# Reading a nanobody interface on a Tissierellia methyltransferase

The starting design was a nanobody modelled against a SAM-dependent methyltransferase from Tissierellia, lying mostly across the target's helices. All structures and binding effects here are predictions, not measurements.

Target sequence: MISLRLNEICNLVDKNSIVADIGTDHGIIPMMLSKNCISKKIIATDISKNSLEKLEKKLILNDNITNIETRVSDGLDCLDEFEVDTIIISGMGGILIKEILERNLNIAKSANYLILSPNNSLDVLRKILYENNFFIEKEKDVFENQKYYQILKVKRGKDFYKNEYEYLYGKLLIKNKSENLKLFLENEIKKYESILEKINIESKDNERILELNGLIDEIRGILSEF

Starting nanobody: QVQLQESGGGLVQPGGSLRLSCAASGRAGSIDHASWFRQAPGKEREFVATAIFSVLFTFYADSVQGRFTVSRDNAKNTVYLQMNSLKPEDTAVYYCAIDLEGDSGSDFDYWGQGTQVTVSS

Predicted starting complex, target first:
């Protein structure tokens, strides 16, 4: 219950909001939102009935929590348009989040905010958000359990991306000079340099080698502004 | 702890195909970076292929370019080496090495034990 990632997700939720937590698993986010008096109502969804039964047992033990409703659902299927203010999707791969949003785009757009924290494929997720006229208002990152995670607070609107790398690394994290992003990028340079050493190719004009050096130079350019 | 299990090796005739698998178990995470190496009897280990999936980068040794392909399945935490048009010169023990997405380390953290590929008529 003291996950940095989950705490940052909850911190982005507006007070007195009606929230849907998609793929709630064991209901940790709904419990945090209710116990901290953040949300007016929370709809906890999961495709797994077993996961929701575990949450329902916790609710019995916490009889002062009366604002959490459970629904078995695949993605957003159980929601109506304008039913919720905020949709939370976390702990899933970015491609799966993309598919969930695309399947019920009208429901996703009806919410005031999406709070998204993918386990991977951040560039895919940012691209689909951009293509569907979503605007990323805030970005956060955390380092937890030896992994870097990003969290996106998203609303309807037109966004702008200048460089392709902004889809992968996050233009707001770059602008705000996130310490976690800095450390992640420094680590990526070291990994790419190690790959170059192991390749140990005789021709410096190899197109693939030039491509990898280009990636390193790009990251160095980003880091020079930190 | 992460453990790697290579599989898919075996005996195949020249011109045949094999698909090697490198499955990661233990800690959950997406494989971002994977490399394949091989070692034939009496020879030094040599580089075969590498991929950085997050930036869509791949690189292949000249000897396998156009015949071998690296890919991944994130749902299974598995990296594959598809080997087509196999030649007797491809006979070796094949090793995989991986990094997980977002890991703090700078070198390959995890190596497999190897799987034998034999190409003979």
């Amino acid at each position: 219950m003291i996950s940095l990632r989950l705490n940052e997700i909850c911190n982005l939720v507006d007070k007195n909001s009606i929230v849907a937590d998609i793929g709630t698993d064991h209901g940790i986010i709904p419990m945090m939102l209710s116990k901290n008096c953040i949300s007016k109502k929370i709809i906890a969804t999961d495709i797994s009935k077993n996961s929701l039964e575990k949450l329902e047992k916790k609710l019995i033990l916490n009889d002062n929590i009366t604002n959490i409703e459970t629904r078995v659902s695949d993605g957003l299927d159980c929601l109506d348009e304008f039913e919720v203010d905020t949709i939370i999707i976390s702990g899933m791969g970015g491609i799966l989040i993309k598919e969930i949003l695309e399947r019920n785009l009208n429901i996703a757009k009806s919410a005031n905010y999406l709070i998204l924290s993918p386990n991977n494929s951040l560039d895919v997720l940012r691209k689909i958000l951009y293509e569907n006229n979503f605007f990323i208002e805030k970005e956060k990152d955390v380092f937890e359990n030896q992994k870097y995670y990003q969290i996106l607070k998203v609303k309807r609107g037109k966004d702008f991306y200048k460089n392709e790398y902004e889809y992968l690394y996050g233009k707001l994290l770059i602008k705000n000079k996130s310490e976690n992003l800095k450390l992640f990028l420094e680590n990526e340079i070291k990994k790419y340099e190690s790959i170059l050493e192991k390749i140990n190719i005789e021709s410096k004009d190899n197109e693939r080698i030039l491509e990898l050096n280009g990636l390193i130079d790009e990251i160095r350019g980003i880091l020079s502004e930190f | 702890q992460v453990q790697l299990q290579e599989s898919g090796g075996g005996l195949v005739q020249p011109g045949g195909s094999l698909r090697l698998s490198c499955a990661a178990s233990g800690r959950a995470g997406s494989i971002d970076h994977a490399s394949w190496f091989r070692q034939a009897p009496g020879k030094e280990r040599e580089f075969v292929a590498t991929a950085i999936f997050s930036v869509l980068f791949t690189f292949y040794a000249d000897s396998v370019q156009g015949r071998f392909t690296v890919s991944r399945d994130n749902a299974k935490n598995t990296v594959y080496l598809q080997m087509n048009s196999l030649k007797p010169e491809d006979t070796a023990v094949y090793y995989c090495a991986i990094d997980l997405e977002g890991d703090s380390g700078s070198d390959f953290d995890y190596w497999g034990q190897g799987t034998q590929v034999t190409v003979s008529s």

Numbering runs sequentially along each chain, not by an antibody scheme. CDR2 supplied a hydrophobic face: Ile52, Val55, Phe57 and Phe59 covered a target patch including Tyr192, Ile195, Ile199, Leu212 and Leu215. In CDR1, Ser30 hydrogen-bonded to target Asn120, while CDR3 stretched from target Phe143 to Lys198. Each round was compared with the parent, meaning the best design up to then.

## CDR3 and the neighbouring loops

In round 1, Asp99Lys likely lost on binding against the parent. Asp99 in CDR3 had grazed target Lys191, whereas the lysine found no lasting partner. Putting a positive charge near another was probably unfavourable.

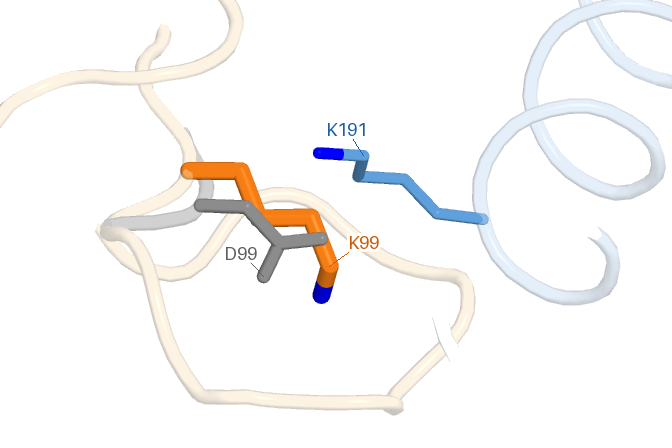
Asp99Lys near target Lys191, with the old side chain gray, the new one orange and target residues blue. The close-ups each come from a single predicted structure, whose polar contacts are dashed; the description keeps to bonds found in a majority of the models.

The predicted verdict on round 2, Ser30Thr/Phe59His/Ser104Thr, was sharply reduced binding. The complex could no longer be placed reliably, so there were no new contacts to read. Phe59 had rested against target Ile199, Ile201 and Ile209, which a more polar histidine might suit poorly. However, both serines had made hydrogen bonds, so the blame could not be assigned.

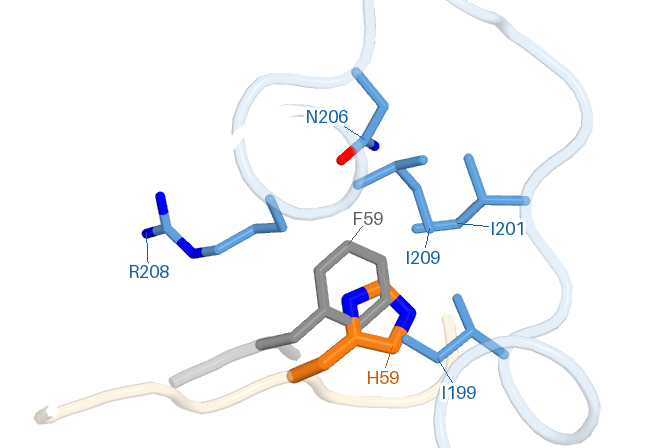
Phe59His with target Ile199, Ile201, Asn206, Arg208 and Ile209.

Round 3, Ser106Gly, was a predicted gain for binding. The CDR3 serine had leaned on target Lys190; the glycine instead made a backbone hydrogen bond to target Ser194, which binder Asp107 released. Binder Glu101 traded target Asn120 for a salt bridge with target Lys147. Glycine's flexibility plausibly let the loop settle better, and this design became the parent.

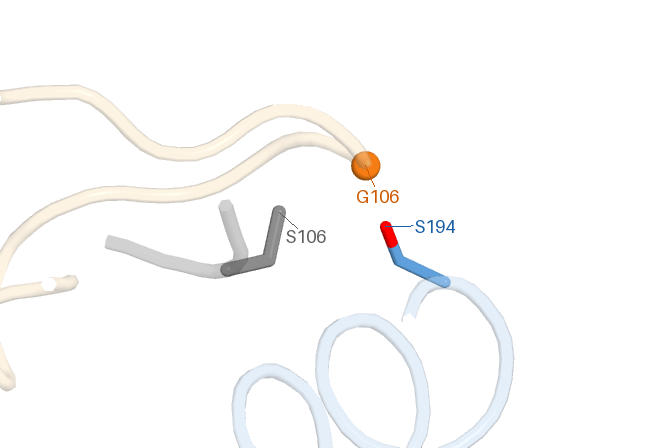
Ser106Gly beside target Ser194, with the old binder overlaid on the new pose.

## CDR2 and CDR3 side by side

The short version for round 4, Val55Arg/Gly105Ser: likely no change in binding. Arg55 kept valine's contact with target Leu215, adding a hydrogen bond to target Tyr169 and a salt bridge to target Glu218. Ser105's backbone bonded to target Lys191, where glycine had had no regular partner, but binder Glu101 lost its salt bridge. Gains and losses may have cancelled, and the parent stayed.

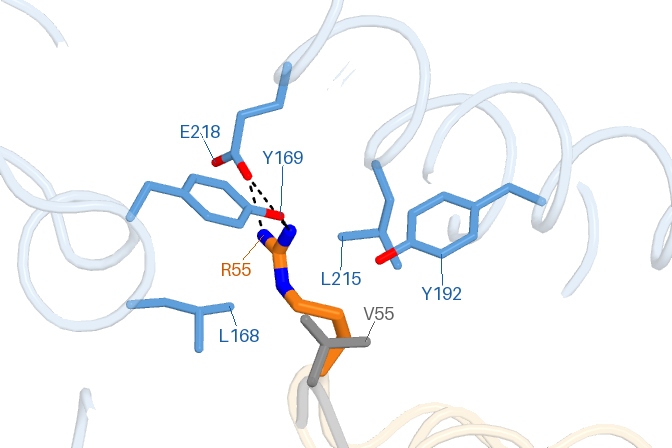
Val55Arg among target Leu168, Tyr169, Tyr192, Leu215 and Glu218.

Against the parent, round 5's Thr58Ile/Gly102Ile/Asp103Glu likely lost heavily on binding. Gly102 had shared a backbone hydrogen bond with target Gln146, while Ile102 only brushed target Lys191. Positions 58 and 103 remained marginal, the pose moved, and binder Glu101 let go of target Lys147 and Tyr148. A branched residue may have distorted CDR3 at 102, though it was not tested alone.

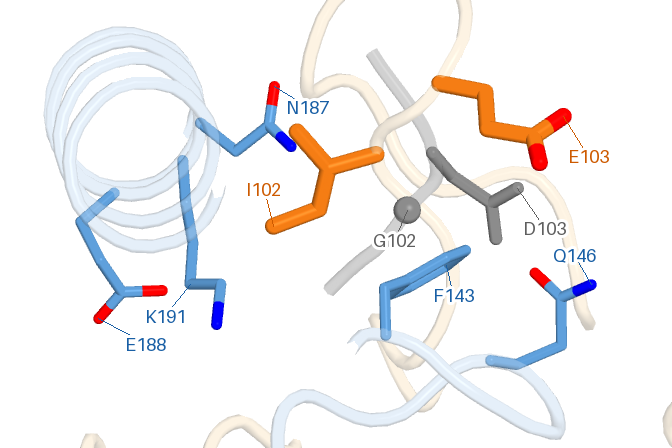
Gly102Ile/Asp103Glu near target Phe143, Gln146, Asn187, Glu188 and Lys191, with the old binder superimposed on the new pose.

The predicted verdict on round 6, His33Ile/Val55Arg/Ser104Val, was improved binding. Ile33 in CDR1 gave up histidine's hydrogen bond to target Glu188 and lay against target Lys191 and Ile195. Arg55 again reached target Tyr169 and Glu218, also touching Tyr192. Where Ser104 had skimmed target Asn187, valine nestled against target Phe143 and Tyr148 and made a backbone bond to Gln146. Better nonpolar packing was a plausible contributor, but the credit belonged to the set, and all three were carried forward.

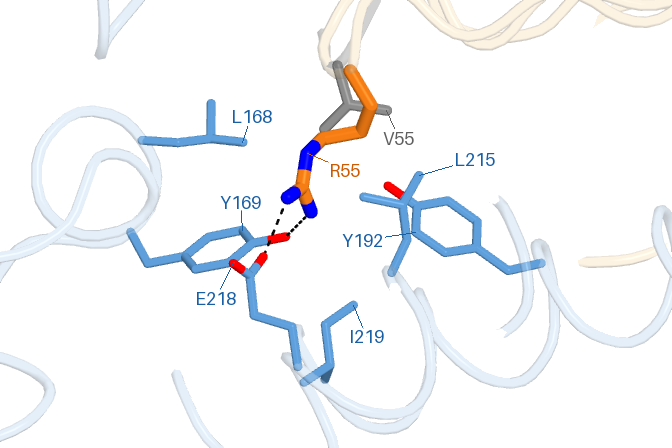
Val55Arg with target Leu168, Tyr169, Tyr192, Leu215, Glu218 and Ile219.

## The edges of the interface

Round 7, Ser54Thr/Thr58Glu, was predicted to be binding-neutral. In CDR2, position 54 lost its faint contact with target Leu168 and Tyr192. Glu58 lacked Thr58's backbone bond to target Arg208 and formed no salt bridge, despite the complementary charge. Neither mutation was kept.

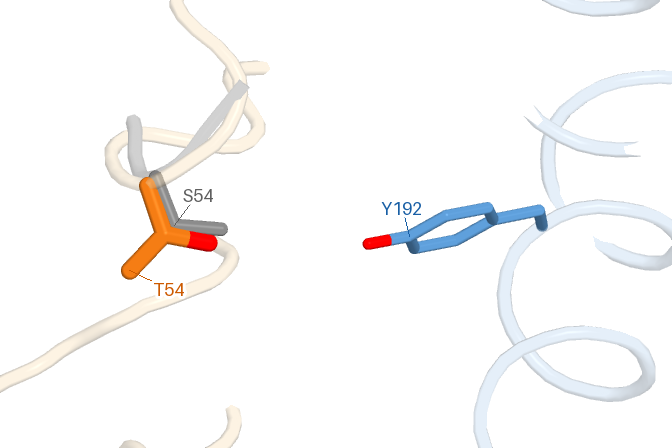
Ser54Thr near target Tyr192.

The short version for round 8, Ser54Thr/Asp109Ala: likely better binding. Thr54 only grazed target Leu168, and CDR3 position 109 had no consistent target contact before or after. The contacts did not explain the gain. The previous tie hinted that Ala109 mattered, perhaps through loop shape or charge, but it was never isolated. Both mutations joined the parent.

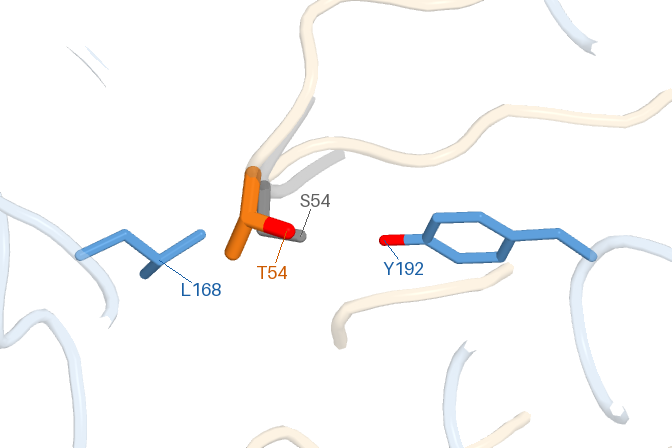
Ser54Thr beside target Leu168 and Tyr192.

## Along the target's helices and the adjoining strands

Against the parent, round 9's Thr50Tyr/Glu101Thr/Val104His likely lost badly on binding. Tyr50 in CDR2 covered target Ile195, Lys198 and Ile199, far more than threonine had. But Thr101 dropped glutamate's contacts with target Asn120, Ser121 and Lys147, and His104 lost valine's packing and backbone bond. The CDR3 losses may have outweighed the added surface, or tyrosine may have crowded its neighbours.

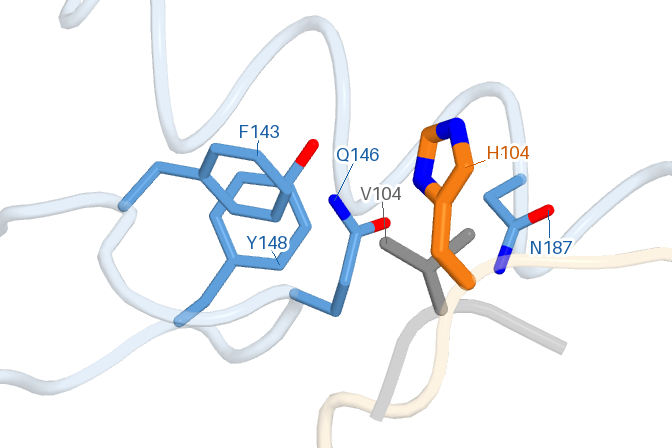
Val104His with target Phe143, Gln146, Tyr148 and Asn187.

The predicted verdict on round 10, Arg55Tyr/Phe108Ile, was much weaker binding. Tyr55 preserved arginine's packing and its bond to target Tyr169, but could not form the salt bridge to target Glu218. In CDR3, the shorter Ile108 fell away from target Ile195 and Lys198, which phenylalanine had covered. Either loss could have mattered.

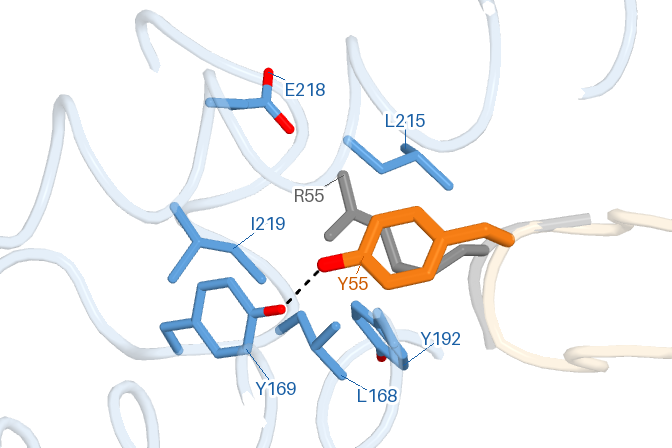
Arg55Tyr among target Leu168, Tyr169, Tyr192, Leu215, Glu218 and Ile219.

Round 11, Arg55Ala, was a large predicted loss for binding. Alanine still touched target Leu215, but the contacts with target Tyr169, Tyr192 and Glu218 vanished. This single mutation showed that the parent depended on Arg55, probably because its long chain packed while its charged tip reached polar partners.

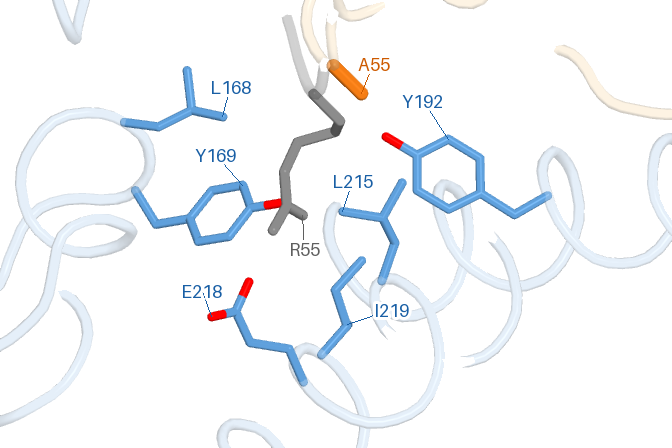
Arg55Ala with target Leu168, Tyr169, Tyr192, Leu215, Glu218 and Ile219.

The short version for round 12, Leu100Gly/Gly105Pro: likely worse binding. Both CDR3 positions had touched the target only lightly. Gly100 gained a backbone bond to target Lys191, but Pro105 made no lasting contact, and binder Glu101 left target Asn120 and Ser121. Moving the loop's flexible and rigid points may have disturbed its fit.

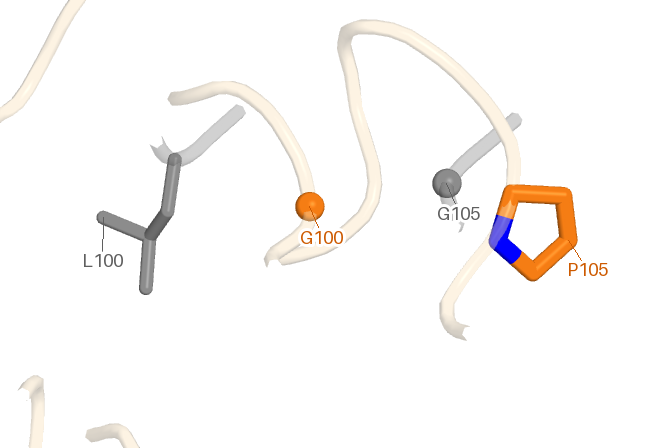
Leu100Gly/Gly105Pro, with the old binder overlaid on the new pose and no target residue near enough to draw.

Against the parent, round 13's Phe108Met likely tied on binding. Methionine held on to target Ile195, though not Lys198. A long, flexible hydrophobe apparently could stand in for the ring, but Phe108 stayed.

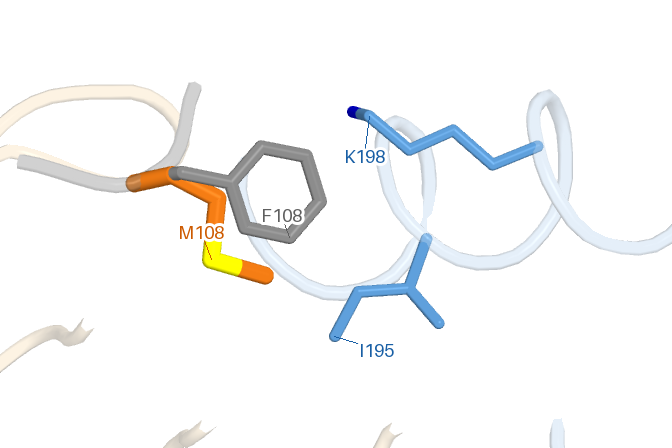
Phe108Met beside target Ile195 and Lys198.

## Where CDR1 and CDR3 meet the target

The predicted verdict on round 14, Arg55Ala/Glu101Phe, was reduced binding. Ala55 again retained only target Leu215. Phe101 lost glutamate's bond to target Ser121, kept the Asn120 and Lys147 contacts, and added packing against target Leu122. The drop was milder than with Arg55Ala alone, suggesting that Phe101 partly compensated, although it was never tried alongside Arg55.

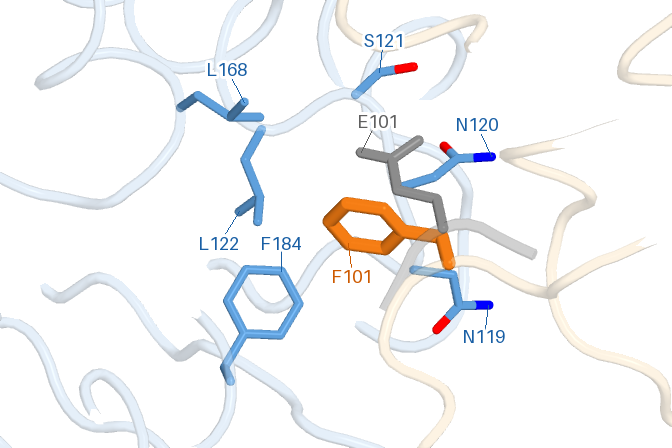
Glu101Phe among target Asn119, Asn120, Ser121, Leu122, Leu168 and Phe184.

Round 15, Asp32Glu/Asp99Gly/Leu100Val, was a large predicted loss for binding. Glu32 in CDR1 gained a salt bridge to target Lys191 but, like aspartate, sat near the negative target Glu188. Val100 added a backbone bond to that lysine, while Gly99 lost aspartate's packing against it. Removing Asp99 may have hurt, consistent with round 1, but the other mutations could also have contributed.

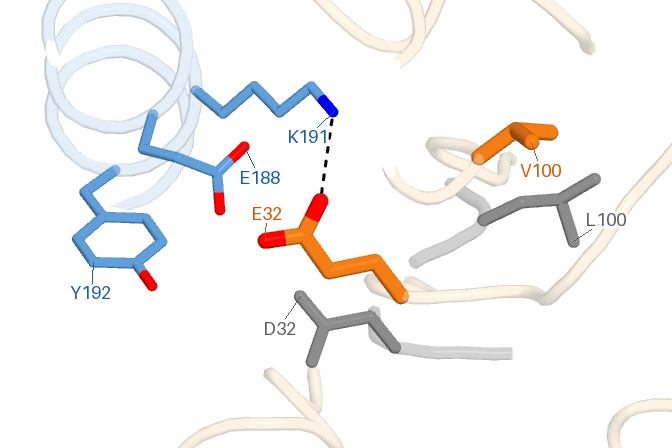
Asp32Glu/Leu100Val with target Glu188, Lys191 and Tyr192.

The short version for round 16, Gly29Arg: likely worse binding. The CDR1 glycine had had no regular partner, and arginine came to rest against target Lys147. Binder residues 101, 102 and 104 lost their backbone bonds to the target's Gln146 to Tyr148 segment. The bulky, positive side chain probably disrupted that pairing.

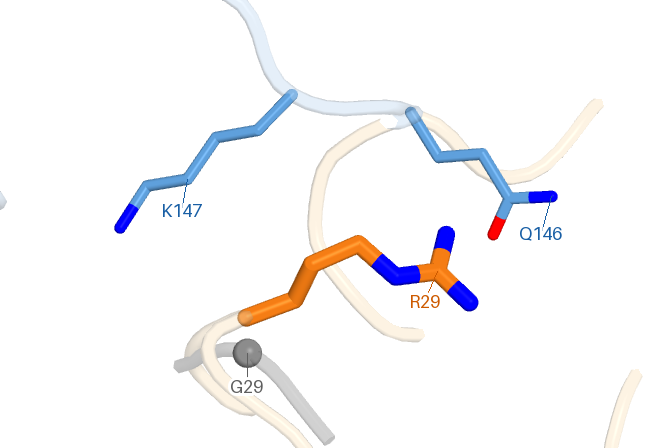
Gly29Arg near target Gln146 and Lys147, with the old binder superimposed on the new pose.

## What the target wants

The best design overall came from round 8 and carried His33Ile/Ser54Thr/Val55Arg/Ser104Val/Ser106Gly/Asp109Ala. It was predicted to bind far better than the start, with a confidently modelled interface.

Final nanobody: QVQLQESGGGLVQPGGSLRLSCAASGRAGSIDIASWFRQAPGKEREFVATAIFTRLFTFYADSVQGRFTVSRDNAKNTVYLQMNSLKPEDTAVYYCAIDLEGDVGGDFAYWGQGTQVTVSS

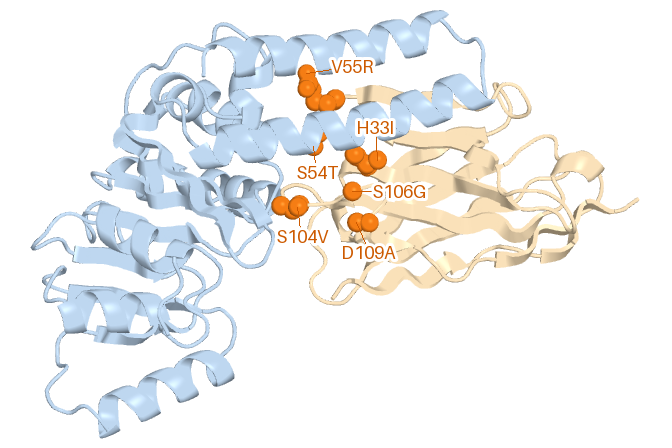
The whole final complex, with the target pale blue, the binder pale orange and side chains that differ from the start as orange spheres.

The predictions favor a hydrophobic face over target Tyr192, Ile195 and Ile199, supplied by binder Ile33, Ile52, Phe57, Phe59 and either Phe or Met at 108. At its edge, they favor Arg55, long enough to pack on target Leu215 and reach Tyr169 and Glu218. In CDR3, they favor Asp99 near target Lys191, glycine at 106, and backbone pairing with target Gln146 to Tyr148. Val104 against target Phe143 and Tyr148 fits this picture, although it, like Ile33, was only tested in combination.

The clearest things to avoid are alanine at binder position 55, lysine at 99 and arginine at 29. Replacing Gly102 or Phe59 also looks risky, on evidence from combined mutations. A new contact often failed to improve predicted binding when existing CDR3 contacts were lost with it.